The target was a bacterial SCP orthologue domain-containing protein from Actinomycetes: MSDLRADLLAVAEWLRDEATPAPDRKVLAAAVRTSARALAKDAPGKSVEVRVPPFVAVQCISGPRHTRGTPPNVVETDARTWLLLATGLLTFEKAVEETRVMASGSRASEVAQWLPLLPL

The starting design was a 69-residue minibinder: SIREEVESLARRVAREEGEPDAQLREVRELIKRLREMDKAGGDLVALIHLLDLADETEDRIEAERRRRQ

The two are predicted to dock like this:
């Protein structure tokens, strides 16, 4: 996590106020990639896939891999929503309720146990 | 295919083959195409990988260009 704080702080103003101009693409990509990879490091495993297109997809959370013939465990969201989750400015439960996160499969919601990665 | 174009450029850049200014134009066009394919709803996981590789390649080209100044 050596650069996680720096990457999240670089987007923090925009996360707190959407009217702020969106960060440059490279700044946004770094924040998203670093934070998603931090989740995978904190909760290593291949049970749940977290997707934040177009920047990153990671597997995380211990346990058996997806069983053939059952729905995969997937969390998919956009970059801003992911960063709000990673910083605690939005809860996972609220994001699912507001249809800002697609969570499918019986274990996908376990991601919430590992959030926030770094509270702002 | 765009996959082959991105991978070929990444290999040439890693081998320090070619001219950095031309390669910078090339990689930026590939990134633009990848971003348009994402908007059109293409294969999500494949696009994620290719965009990450293209972004890393752009960074390497920019670093090389700075060294040659």

The site on the target had two parts. Its helices presented the basic residues Arg25, Lys26, Arg33 and Arg37, while Pro53 and Pro54 in a loop and Phe55, Val56 and Ala57 in a strand formed a nonpolar patch. The binder met this surface with its second and third helices.

Each candidate carried one swap and was compared with its parent, the best design up to that point. However plausible, the structures and binding effects described here were computed, not measured.

## Candidate 1: Asp38Ile

The Asp38Ile variant was predicted to engage the target far less strongly than the parent did. Asp38, in the binder's second helix, had rested against target Pro54. Isoleucine would seem a natural partner for a proline ring, but the variant could not be placed reliably on the target, leaving the loss unexplained.

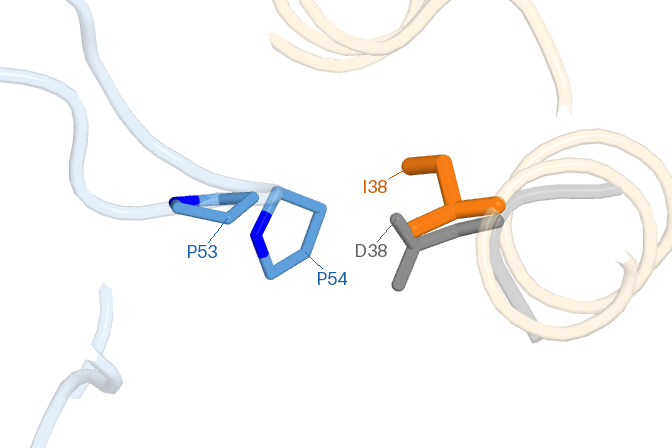
Asp38Ile overlaid on the parent's pose near target Pro53 and Pro54, with the old side chain gray, the new one orange and target residues blue. Only one of the repeated predictions is pictured each time, with dashes for its possible hydrogen bonds; the description keeps to bonds found in a majority of the models.

## Candidate 2: Glu58Trp

With Glu58Trp, the modelled interaction lost much of its strength. Glu58, in the binder's third helix, had formed a salt bridge with target Lys26. A bulky, neutral indole could not replace that charge pair, which may be why no dependable binding mode emerged.

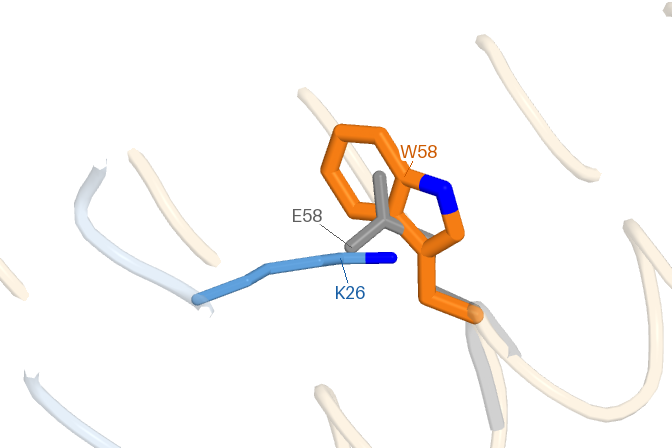
Glu58Trp overlaid on the parent's pose beside target Lys26.

## Candidate 3: Asp59Phe

The Asp59Phe variant was expected to bind far more weakly than the parent. Binder Asp59 had also paired with target Lys26, and with phenylalanine in its place the geometry of the complex became uncertain. The lysine appeared to favor several acidic neighbours.

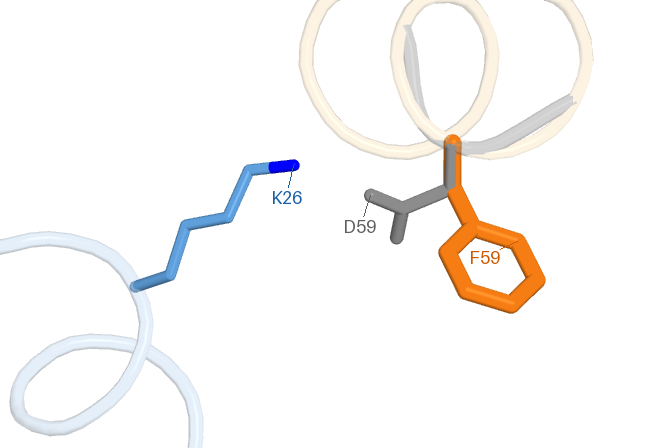
Asp59Phe overlaid on the parent's pose beside target Lys26.

## Candidate 4: Ala14Lys

As for Ala14Lys, predicted binding was about the same as the parent's. Neither side chain made a lasting contact with the target from this position in the binder's first helix, and the swap was not kept.

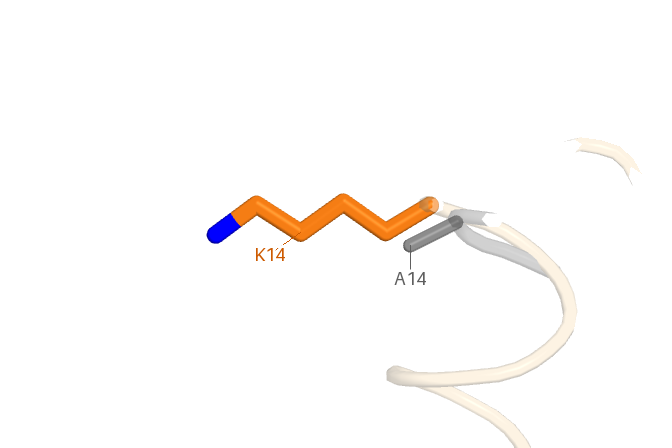
Ala14Lys, with no target residue close enough to draw.

## Candidate 5: Glu62Leu

Glu62Leu sent the computed affinity sharply down. It removed another of the binder's salt bridges to target Lys26, and the variant had no well-defined position on the target. Lost charge pairing was again the likely cause.

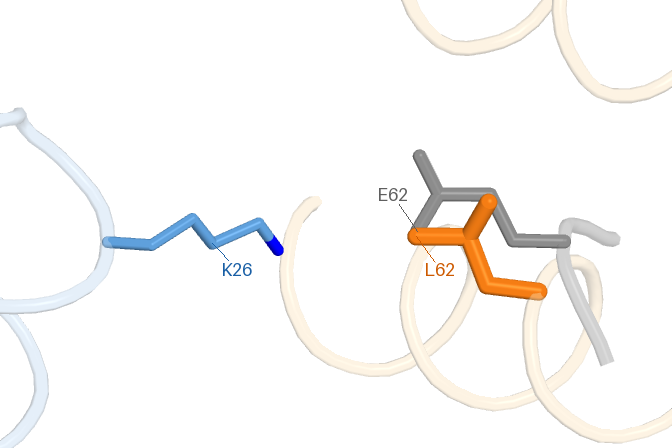
Glu62Leu shown with target Lys26.

## Candidate 6: Ile48Phe

In the model, the Ile48Phe variant engaged the target much less strongly than the parent did. Ile48, in the binder's third helix, had nestled against target Pro53, Pro54 and Val56. Phenylalanine preserved the nonpolar character but gave no trustworthy complex, suggesting that its larger, rigid ring did not fit.

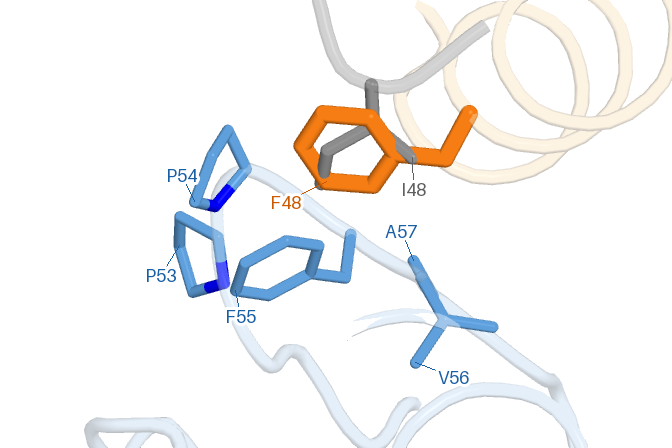
Ile48Phe shown with target residues Pro53 through Ala57.

## Candidate 7: Arg35Glu

The interaction made by the Arg35Glu variant was predicted to gain strength over the parent's. Arg35, in the binder's second helix, had lain against target Arg25, bringing two positive charges together. Glutamate kept the contact and formed a salt bridge, probably turning repulsion into attraction. This candidate became the parent.

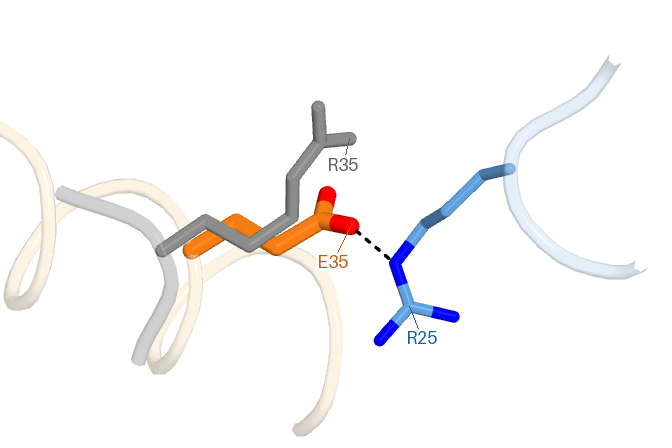
Arg35Glu shown with target Arg25.

## Candidate 8: Ile48Phe

On the parent carrying Glu35, Ile48Phe was expected to weaken binding greatly. The binder's isoleucine had still sat against target Pro53, Pro54 and Val56, and the aromatic variant again lacked a reliable placement. Better charge pairing elsewhere apparently did not offset a poor fit here.

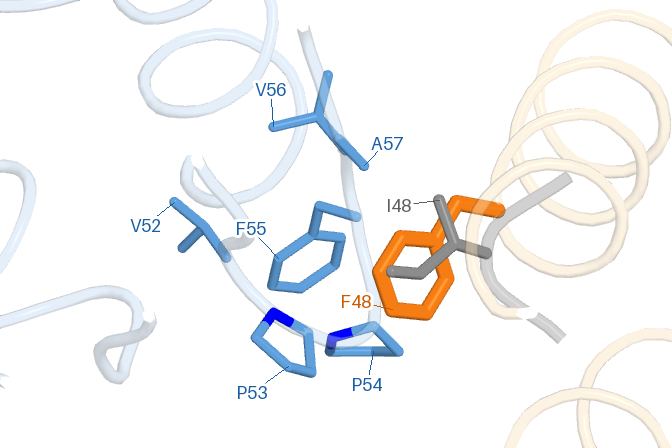
Ile48Phe shown with target residues Val52 through Ala57.

## Candidate 9: Glu16Asn

In the case of Glu16Asn, modelled binding stayed close to the parent's. This binder loop position had no persistent contact with the target before or after, so its charge seemed to matter little. The parent was retained.

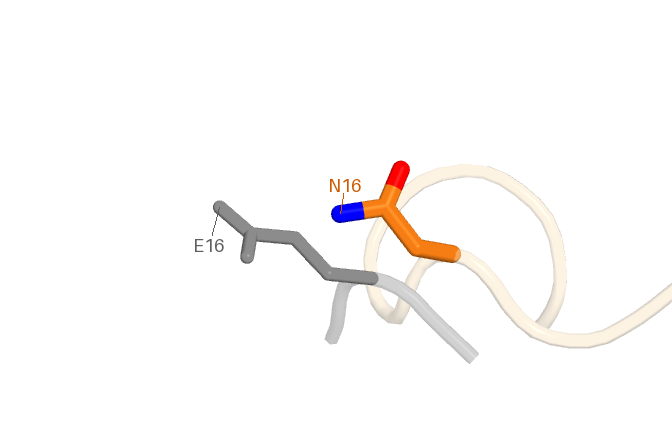
Glu16Asn, with no target residue near enough to show.

## Candidate 10: Glu58Ile

With Glu58Ile, predicted affinity fell steeply. The swap removed a salt bridge to target Lys26 and left the binder's placement unresolved. Since isoleucine and the much larger tryptophan both fared badly here, the missing carboxylate was a likelier cause than bulk.

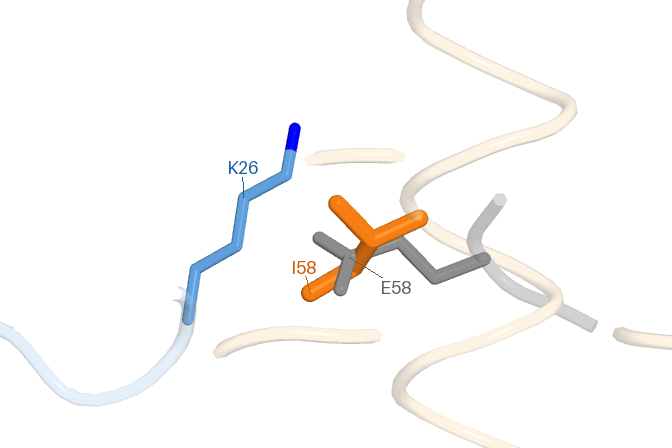
Glu58Ile shown with target Lys26.

## Candidate 11: Leu51Val

The Leu51Val variant was predicted to engage the target more strongly than the parent did. Leu51, in the binder's third helix, had pressed against target Arg25, Pro54 and Phe55, whereas valine only grazed Arg25, Arg33 and Pro54. Reduced contact did not explain the gain, although a shorter side chain may have let the helix settle more comfortably. The swap was carried forward.

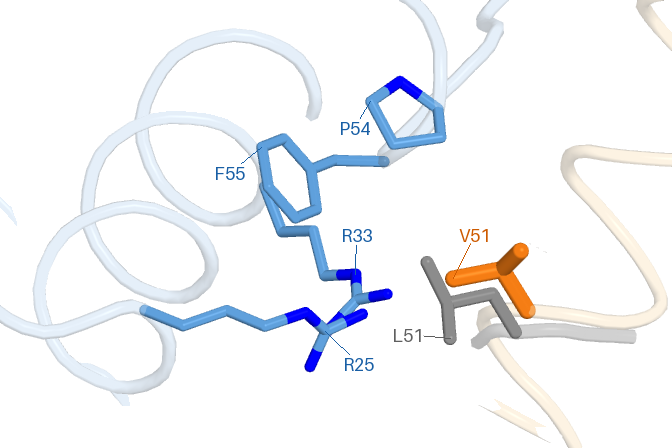
Leu51Val shown with target Arg25, Arg33, Pro54 and Phe55.

## Candidate 12: Asp52Glu

With Asp52Glu, the computed interaction gained strength. Binder Asp52 had formed salt bridges with target Arg33 and Arg37. Glutamate kept only the one to Arg37, and binder Asp38 also lost its close contact with target Pro54. The longer acid may have met Arg37 at a better angle, but the contacts alone did not account for the result. This candidate became the parent.

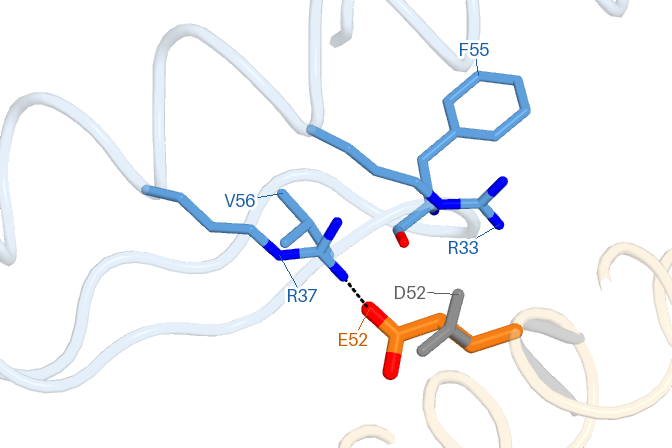
Asp52Glu shown with target Arg33, Arg37, Phe55 and Val56.

## Candidate 13: Asp55Ala

The Asp55Ala variant was expected to bind much more weakly than the parent. Binder Asp55 had paired with both Arg25 and Arg33 of the target, while alanine merely brushed Arg33. The loss of one acid serving two arginines probably explained the size of the effect.

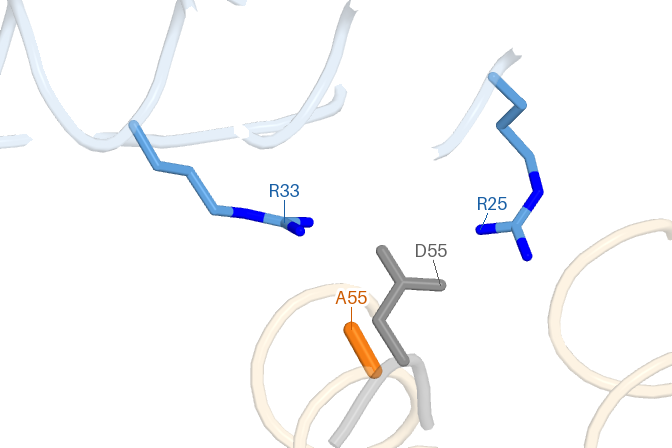
Asp55Ala shown with target Arg25 and Arg33.

## Candidate 14: Asp38Ile

As for Asp38Ile on this parent, predicted binding was far tighter, and the swap was kept. Binder Asp38 had by now only skimmed target Pro53 and Pro54. Isoleucine sat firmly against Pro54, although binder Val51 lost its contact with that residue. A nonpolar side chain plausibly covered the proline without the cost of burying a charge.

The same swap had fared very poorly in the starting design. Its value thus seemed to depend on one or more of Glu35, Val51 and Glu52 in the binder, though no candidate showed which.

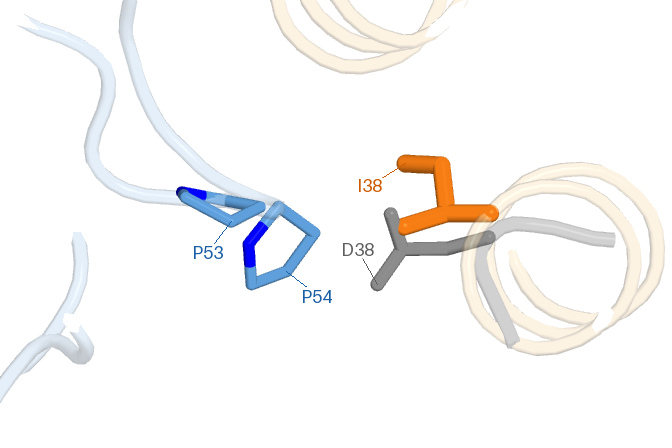
Asp38Ile shown with target Pro53 and Pro54.

## Candidate 15: Ile31Asp

Ile31Asp lowered the computed affinity. Ile31, in the binder's second helix, had made only glancing contact with target Arg25, and aspartate added a salt bridge to it. That arginine already had acidic partners, so another may not have repaid the loss of a nonpolar side chain better suited to a helix.

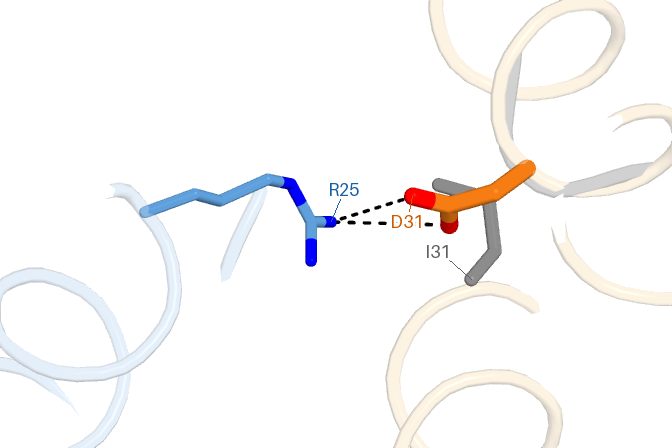
Ile31Asp shown with target Arg25.

## Candidate 16: Ile38Met

The Ile38Met variant was predicted to engage the target about as strongly as the parent did. Methionine lay against target Pro54 as isoleucine had, suggesting that the position accepted more than one nonpolar shape. The binder kept Ile38.

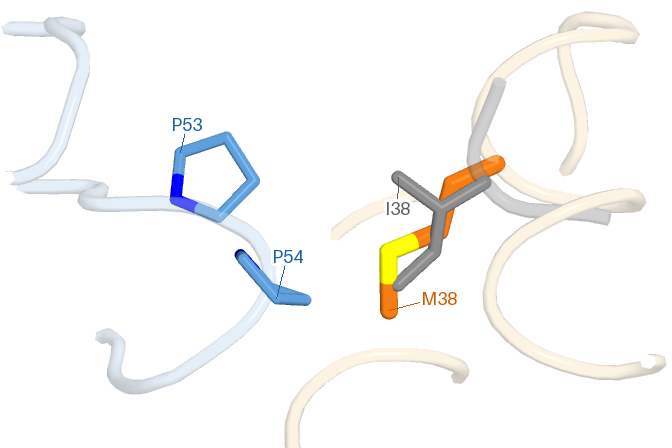
Ile38Met shown with target Pro53 and Pro54.

## Candidate 17: Leu44Ile

With Leu44Ile, the modelled interaction kept roughly the parent's strength. Leu44, in the binder's third helix, had rested on target Pro53. Isoleucine held that contact and also reached target Arg51, with no evident benefit, so Leu44 stayed.

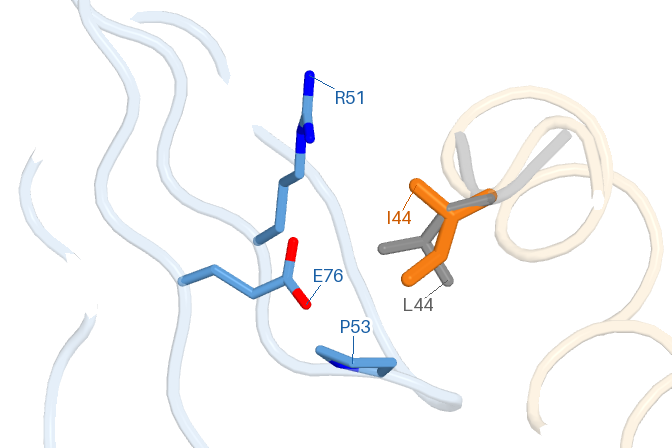
Leu44Ile shown with target Arg51, Pro53 and Glu76.

## The resulting design

Candidate 14 was the best overall. It carried Arg35Glu, Asp38Ile, Leu51Val and Asp52Glu, and was predicted to bind far better than the starting design, in a well-defined complex.

Its sequence was: SIREEVESLARRVAREEGEPDAQLREVRELIKRLEEMIKAGGDLVALIHLVELADETEDRIEAERRRRQ

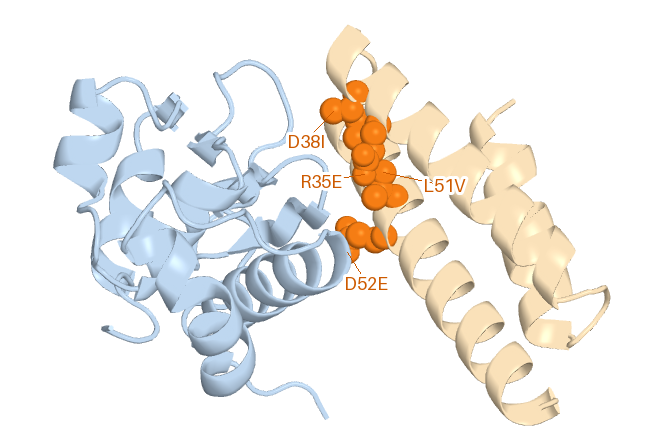
The whole final complex, with the target pale blue, the binder pale orange and the side chains that differ from the start as orange spheres.

The predictions favored acidic binder residues facing the target's basic helices: Glu35 opposite Arg25, Glu52 opposite Arg37, Asp55 between Arg25 and Arg33, and Asp59 and Glu62 beside Lys26. Binder Glu58 also appeared worth keeping, although its bridge to target Lys26 was not among the final contacts.

Against the target's nonpolar patch, they favored aliphatic side chains. Binder Ile48 spanned Pro53, Pro54, Val56 and Ala57, with the unvaried binder Val45 alongside on target Arg51 and Ala57. Leucine or isoleucine served at binder position 44, and valine was preferred to leucine at 51. Isoleucine or methionine suited position 38 once the other retained swaps were present.

The predictions argued against a positive charge at binder position 35, phenylalanine at 48, an extra acid at 31, and nonpolar replacements for the acids at 55, 58, 59 and 62.